Antibody variants against 60S ribosomal protein L38

Our target is eukaryotic 60S ribosomal protein L38: MNSDPDLYLLKRRPNNCDSSPVATRKTQVTMPKQIHEIKDFLLTARRKDARSVKIKRSRDVVKFKVRCSKYLYTLCVFDPEKADKLKQSLPPGLSVQDL

We start from this antibody Fv: VH: EVQLVESGGGLVQPGGSLRLSCAASGFKFSLYRMNWVRQAPGKGLEWVGEIQSKSLSSTTHYAESVKGRFTISRDDSKNSLYLQMNSLKTEDTAVYYCAREIHYSVGGYRYAKVFDPWGQGTTVTVSS VL: DIVMTQTPLSLSVTPGQPASISCKSSQSLVGKIGNTFLNWVLQKPGQSPQRLIYEASKRFSGVPDRFSGSGSGTDFTLKISRVEAEDVGVYYCMQTLGNATFGQGTKLEIK

Predicted complex (target, then binder):
């Protein structure tokens, strides 16, 4: 599992983002959120406001990212068989981009 | 059951060539990084090289001692891993093992990278 | 390449007594998210290598609990609390942070 700060920063900007301090300013910034279990990712992908899923593969991890209205939710999958099964279990009709 | 079986070993003269095969069964071969490891008589284990899964374009990496002489390839339709050995030297005499690399979660964000399983090995002897 | 150094290279143990094997790496084996890419592998006489310990301290299924691993960073130890005849063989530490490399091996014998 790889909880990379760069993933968080890619959404970036401050305000943001995070963390933050939010109260000082209106924001339309979508903030990344980490999901830790496949079950929770699938529930999130079934939400009515889920728009698309992106899959990014690297040497040791497959990242699944579902875009919802407010947040970009990310799941890291390290077992290639589990990643393959998750891709096949994504809701039909959801736009899936395998990068 | 997950299984790896090497074949193709034998006796060859220095400067010769030999092709080893590793037949995989019991898992979706195309999803996994695969490795070759060798063991010279009376010596320890030495990594030879790796080949990435199909989704990472089956790219290869090699130990410096074999780079330029050995080529790893895979045929996912046959569940097979290969090692082409050219310009063989007496130092290449060894038992050659193939091994599957597996990745799994060990709690929280953490994962392990391990070789499991290992094959039974095939013997290559390079001698005049 | 990450160099792995084992000590001792040979160990002769009376049955029922403990054994301890040290492994040092030339650089930290801790990855970016805190995982440790150190494994222990056993090769019994006449057999291919087999898995024993992953992530420095975790036993694979089927490995007796008399085997324990410890350490972090660059210094690692494998201990066998009570050596049995079936434990004879060569023990290798192995790192998978980069291109895999192995220690020289420690041959365990029963005296």
């Amino acid at each position: 599992m790889n909880s990379d700060p760069d993933l968080y920063l890619l959404k970036r900007r401050p305000n943001n983002c995070d963390s933050s301090p939010v109260a000082t300013r209106k924001t339309q910034v979508t903030m990344p959120k980490q999901i830790h279990e496949i079950k929770d990712f699938l529930l999130t992908a079934r939400r009515k406001d889920a728009r698309s899923v992106k899959i990014k593969r690297s040497r040791d991890v497959v990242k699944f990212k579902v875009r919802c209205s407010k947040y970009l939710y990310t799941l890291c999958v390290f077992d290639p068989e589990k990643a393959d099964k998750l891709k096949q279990s994504l809701p039909p009709g959801l736009s899936v981009q395998d990068l | 059951e997950v299984q790896l079986v090497e074949s193709g070993g034998g006796l060859v003269q220095p400067g010769g060539s030999l092709r080893l095969s590793c037949a995989a069964s019991g898992f979706k071969f195309s999803l996994y990084r695969m490795n070759w490891v060798r063991q010279a008589p009376g010596k320890g284990l030495e990594w030879v090289g790796e080949i990435q899964s199909k989704s990472l374009s089956s790219t290869t990496h090699y130990a410096e001692s074999v780079k330029g002489r050995f080529t790893i390839s895979r045929d996912d339709s046959k569940n097979s891993l290969y090692l082409q050995m050219n310009s063989l030297k007496t130092e290449d005499t060894a038992v050659y093992y193939c091994a599957r690399e597996i990745h799994y979660s060990v709690g929280g964000y953490r994962y392990a990278k391990v070789f499991d399983p290992w094959g039974q090995g095939t013997t290559v002897t390079v001698s005049s | 390449d990450i160099v792995m150094t084992q000590t001792p290279l040979s160990l002769s143990v009376t049955p029922g007594q403990p054994a301890s094997i040290s492994c040092k790496s030339s650089q930290s084996l801790v990855g970016k998210i805190g995982n440790t890419f150190l494994n222990w592998v056993l090769q019994k006489p006449g057999q291919s290598p087999q898995r024993l310990i992953y992530e420095a301290s975790k036993r694979f299924s089927g490995v007796p609990d008399r085997f324990s691993g410890s350490g972090s960073g660059t210094d690692f130890t494998l201990k066998i609390s009570r050596v049995e005849a079936e434990d004879v063989g060569v023990y290798y530490c192995m790192q998978t942070l980069g291109n895999a490399t192995f220690g020289q091996g420690t041959k365990l014998e029963i005296k």

Every structure and binding effect here is a model's prediction, and none comes from an experiment.

We begin with H:R33→E in CDR-H1 (H: and L: mark the heavy and light chains, target residues have no prefix, and each chain is numbered sequentially). The arginine forms a salt bridge with D60, lies against R59 and hydrogen-bonds to its backbone. By the model, this design is far less likely to bind than the start, our reference. Its pose is uncertain, but the reversed charge probably turns attraction to D60 into repulsion.

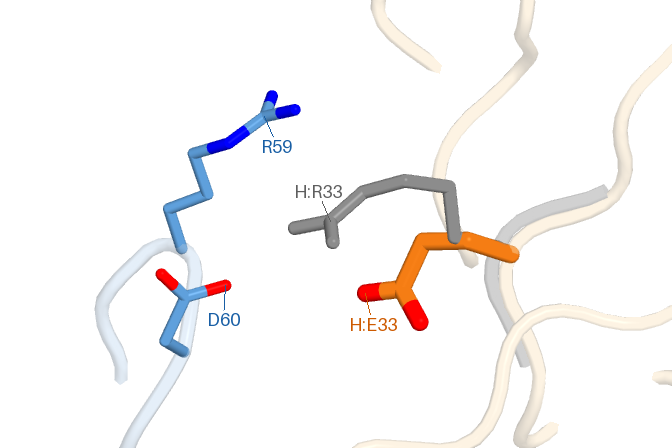
H:R33→E overlaid on the reference pose near R59 and D60, with the old side chain gray, the new one orange and target residues blue. These views use one predicted model apiece and draw its polar contacts as dashes; some don't hold up in repeat predictions, and the text doesn't count them.

Next is H:Y111→P in CDR-H3, where the tyrosine rests against D60 and F78 and hydrogen-bonds to D60. The model finds binding less likely. It cannot place the antibody reliably, but proline lacks both the aromatic ring and the hydroxyl, which may explain the loss.

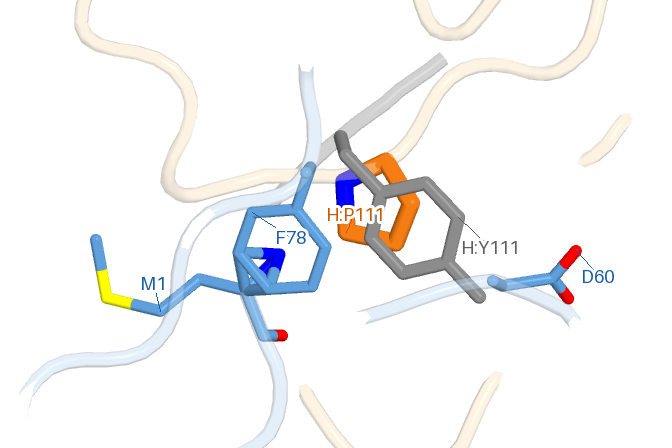
H:Y111→P overlaid on the reference pose near D60 and F78.

Now take a pair, H:K28→T + H:Y109→D. The CDR-H1 lysine makes a salt bridge with D84, while the CDR-H3 tyrosine touches Q34 and H36 and hydrogen-bonds to the latter. Binding is predicted to be much less likely. No dependable pose emerges, and this design alone cannot tell us which mutation is responsible.

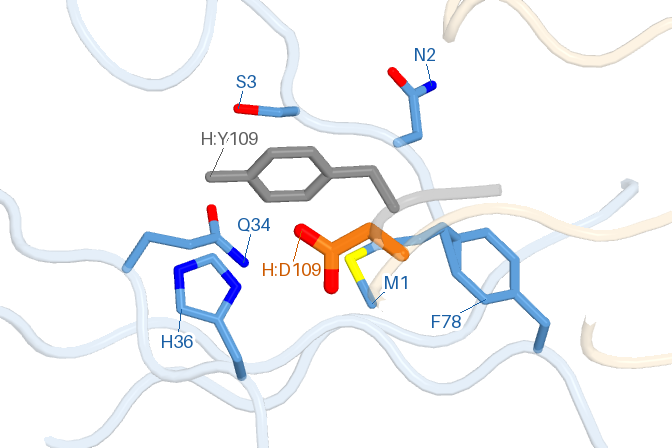
H:Y109→D overlaid on the reference pose near Q34, H36 and F78.

H:H103→I replaces a CDR-H3 histidine that sits against D60 and F78. The modelled chance of binding is about the same, so we keep the reference. Isoleucine holds on to F78 but not D60; elsewhere, H:S55 meets R57 and H:Y109 leaves Q34. These gains and losses may roughly cancel.

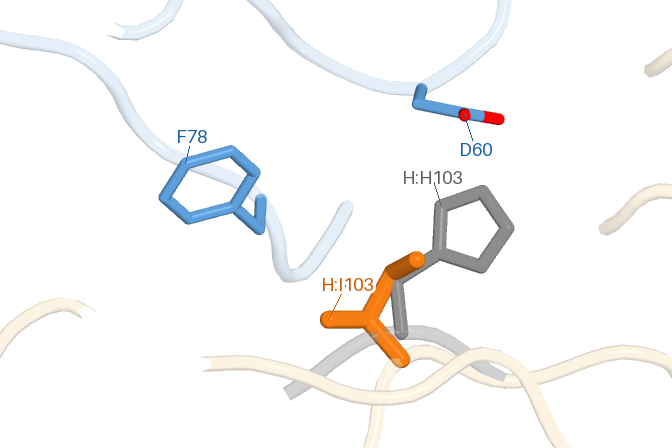
H:H103→I near D60 and F78, with the reference overlaid on the new pose.

What about H:Y109→D alone, replacing the ring beside Q34 and H36? This design is far less likely to bind, by the model, so the aspartate does harm without any change at H:K28. Its contacts are uncertain. The cause could be the missing ring or the added charge, which is costly to shield from water.

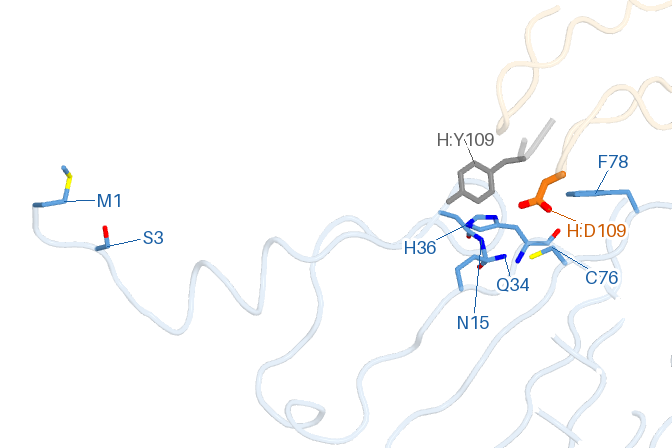
H:Y109→D with N15, Q34, H36 and F78.

On the light chain, L:I33→M changes a CDR-L1 residue with no consistent target contact. The model rates it less likely to bind. It settles on no clear pose, and the contacts do not explain the result.

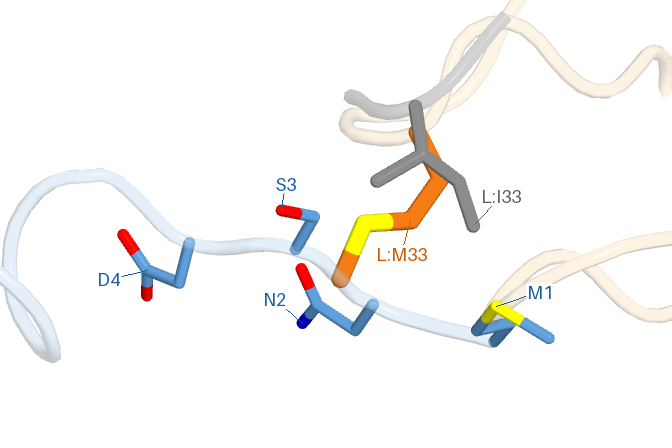
L:I33→M overlaid on the reference pose near M1, N2, S3 and D4.

With H:Y111→I we return to the tyrosine that touches D60 and F78. Here the predicted likelihood of binding falls sharply. We have no trustworthy pose, but isoleucine and proline both remove the flat ring and the hydrogen bond to D60, suggesting that a merely nonpolar side chain is not enough.

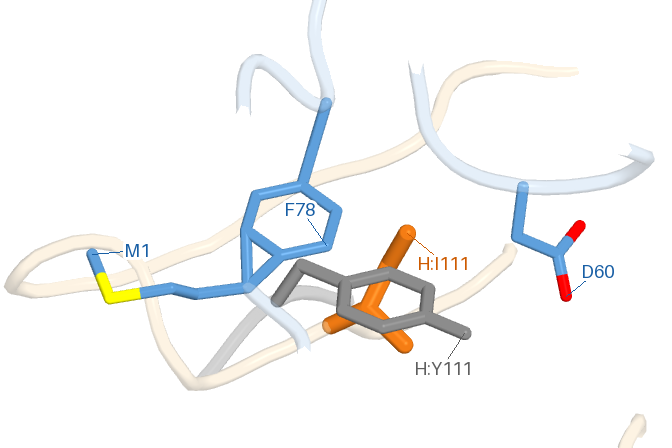
H:Y111→I overlaid on the reference pose near D60 and F78.

Next door, H:R110→V replaces a CDR-H3 arginine that has no lasting contact with the target. The design comes out of the model far less likely to bind. Its placement is unresolved and the contacts offer no explanation, though the arginine might support the loop's shape.

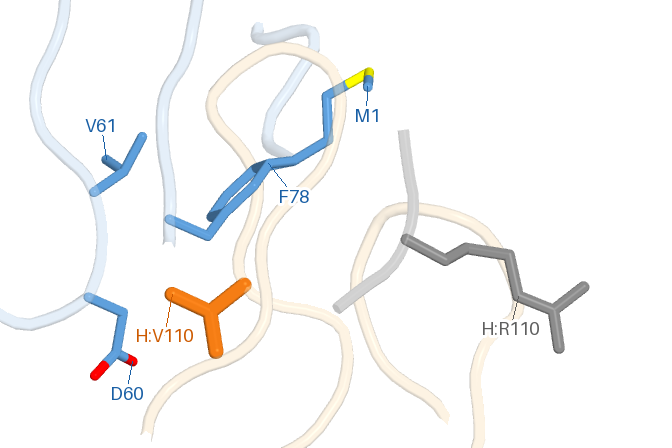
H:R110→V overlaid on the reference pose near D60, V61 and F78.

In the same loop, H:G108→H adds a side chain where glycine makes no regular target contact. By the model, this design is more likely to bind, and it becomes the reference. The histidine lies against H36, while H:Y109 loses its hydrogen bond to that residue. The added packing plausibly outweighs the lost bond.

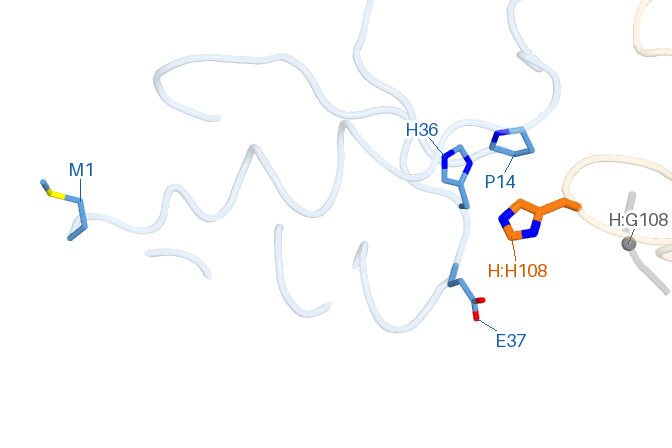
H:G108→H with P14, H36 and E37.

Over in CDR-H2, H:Q52→D changes a glutamine that only grazes R59. The model judges binding more likely, so this mutation joins H:G108→H in the reference. Aspartate forms a salt bridge with R59, which already pairs with H:E50. A second acid probably helps because the antibody also brings the positive H:R33 and H:K113 close to that arginine.

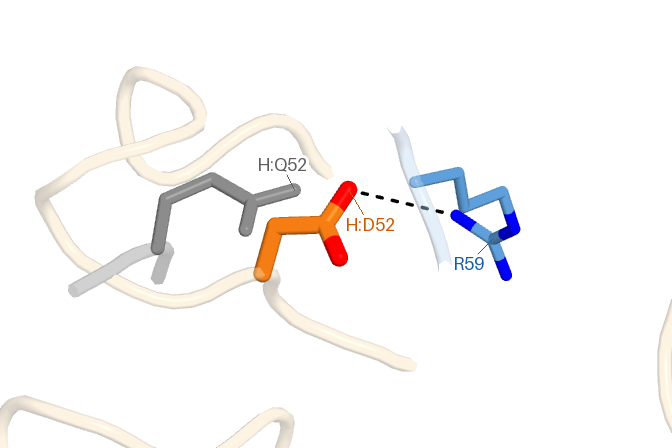
H:Q52→D beside R59.

On this background comes H:H103→I again. The histidine still touches D60 and F78, and now also hydrogen-bonds to the F78 backbone. This time binding is predicted to be less likely, and the histidine stays. Isoleucine keeps only the packing against F78, and L:I33 loses its own contact there. Its side chain cannot make the hydrogen bond, which may be why a previously neutral swap now has a cost.

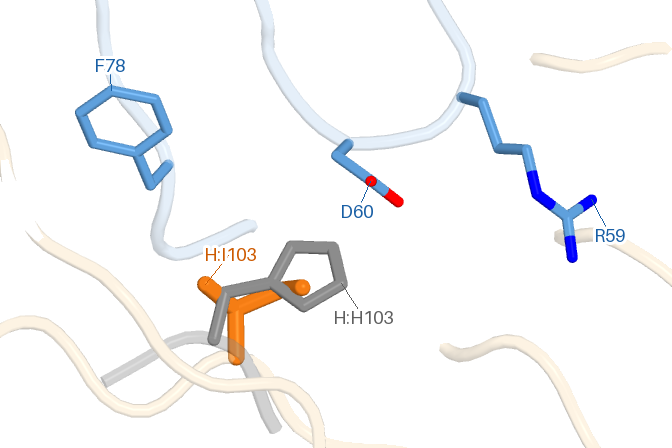
H:H103→I with R59, D60 and F78.

H:Y104→F + L:I33→Q changes both chains. The CDR-H3 tyrosine has no stable target contact, and the isoleucine by now lies against C17 and F78. The pair is more likely to bind, by the model, and both mutations enter the reference. Phenylalanine just brushes F78, and glutamine retains C17. H:Y109 regains its Q34 contact and its hydrogen bond to H36, while H:H103 loses its backbone hydrogen bond and H:H108 a contact with E37. The loops may settle better overall, but we cannot credit either mutation separately.

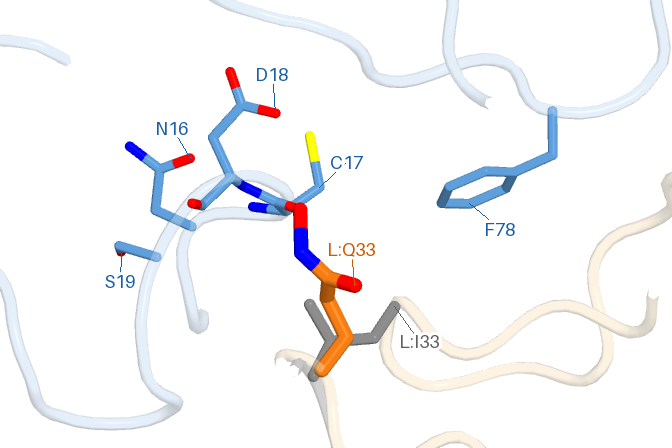
L:I33→Q with N16, C17, D18, S19 and F78.

H:E50→Y puts an aromatic ring in place of the CDR-H2 glutamate that pairs with R59. The model makes this design much less likely to bind, and the reference stands. Tyrosine hardly reaches R59, and H:R33 stops packing against that residue. A new hydrogen bond from H:H108 to H36 apparently cannot make up for the lost salt bridge.

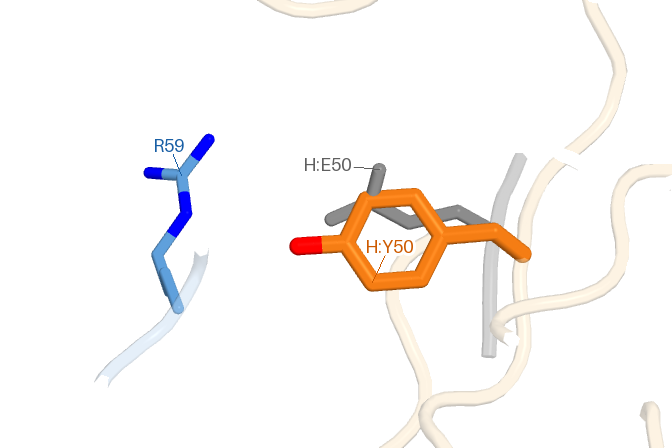
H:E50→Y beside R59.

H:Y109→G removes a side chain that now touches N15, C17, Q34 and H36, with hydrogen bonds to H36 and the N15 backbone. The design is about as likely to bind as the reference, by the model, and we keep the tyrosine. Glycine only skims C17 and F78, so the contacts do not account for this tolerance. The earlier trouble with aspartate may owe more to its charge than to the missing ring, although the background has changed since then.

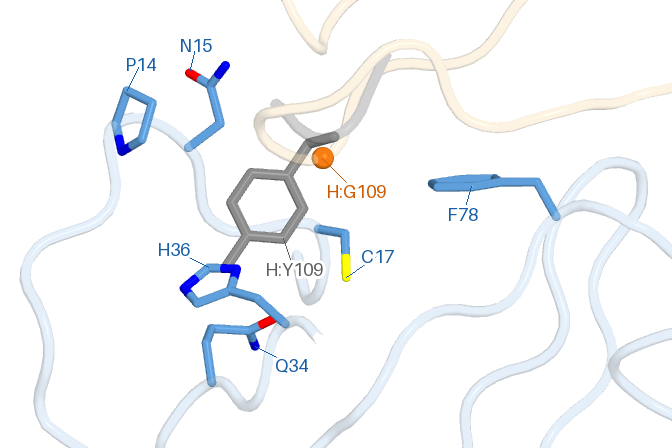
H:Y109→G with N15, C17, Q34, H36 and F78.

Back in CDR-H2, H:L56→D replaces a leucine lying along S58 and R59. Binding becomes far less likely in the model, so the leucine remains. There is no reliable pose to inspect, but this spot may need nonpolar packing even with an arginine nearby.

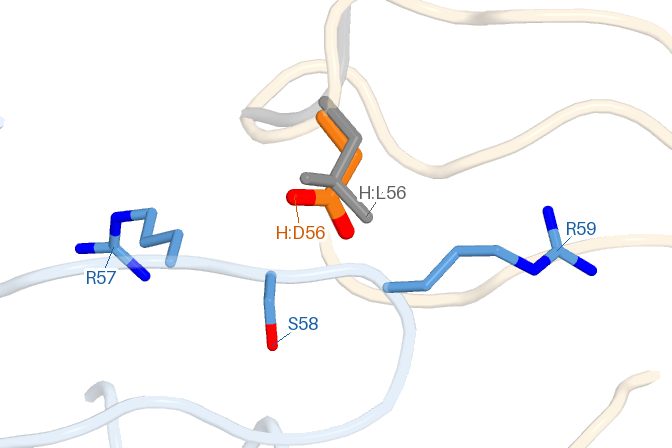
H:L56→D overlaid on the reference pose near R57, S58 and R59.

H:L56→E + H:Y109→S changes that same leucine together with the tyrosine spanning N15, C17, Q34 and H36. The prediction is a design far less likely to bind, leaving the reference unchanged. Its pose is uncertain. Given the results for H:L56→D and H:Y109→G, we might suspect the glutamate, but the two effects are not separated.

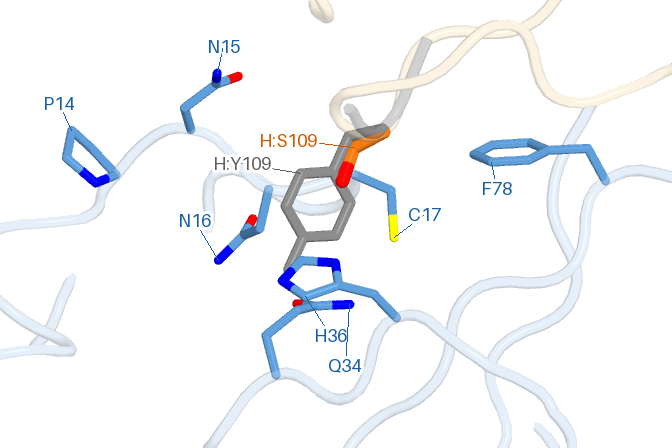
H:Y109→S with N15, C17, Q34 and H36.

The best design overall therefore carries H:Q52→D + H:Y104→F + H:G108→H + L:I33→Q. By the model, it is far more likely to bind than the start, and its interface is predicted with confidence.

Here is its sequence: VH: EVQLVESGGGLVQPGGSLRLSCAASGFKFSLYRMNWVRQAPGKGLEWVGEIDSKSLSSTTHYAESVKGRFTISRDDSKNSLYLQMNSLKTEDTAVYYCAREIHFSVGHYRYAKVFDPWGQGTTVTVSS VL: DIVMTQTPLSLSVTPGQPASISCKSSQSLVGKQGNTFLNWVLQKPGQSPQRLIYEASKRFSGVPDRFSGSGSGTDFTLKISRVEAEDVGVYYCMQTLGNATFGQGTKLEIK

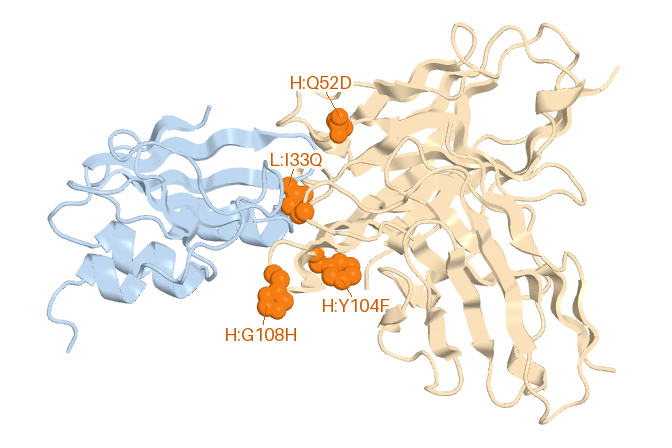
The final complex, with the target pale blue, the antibody pale orange and the side chains that differ from the start as orange spheres.

So what does this target want? The predictions favor matched charges around R59 and D60: acids at H:50 and H:52 for R59, and arginine at H:33 for D60. Around them, they favor tyrosine at H:111 and histidine at H:103 against D60 and F78, leucine at H:56 along S58 and R59, and histidine at H:108 near H36. Phenylalanine at H:104 and glutamine at L:33 are supported only as a pair. H:K28, H:L31 and H:Y32 cover the helix bearing P80, E81 and D84, and H:K113 pairs with D60, though none is tested alone.

The predictions argue against acids at H:33, H:56 and H:109, against tyrosine at H:50, and against proline or isoleucine at H:111. They also caution us about judging a position by its contacts: H:R110→V and L:I33→M are costly where the original residues have no steady hold on the target, while the well-connected H:Y109 can give way to glycine in the final background with little predicted change.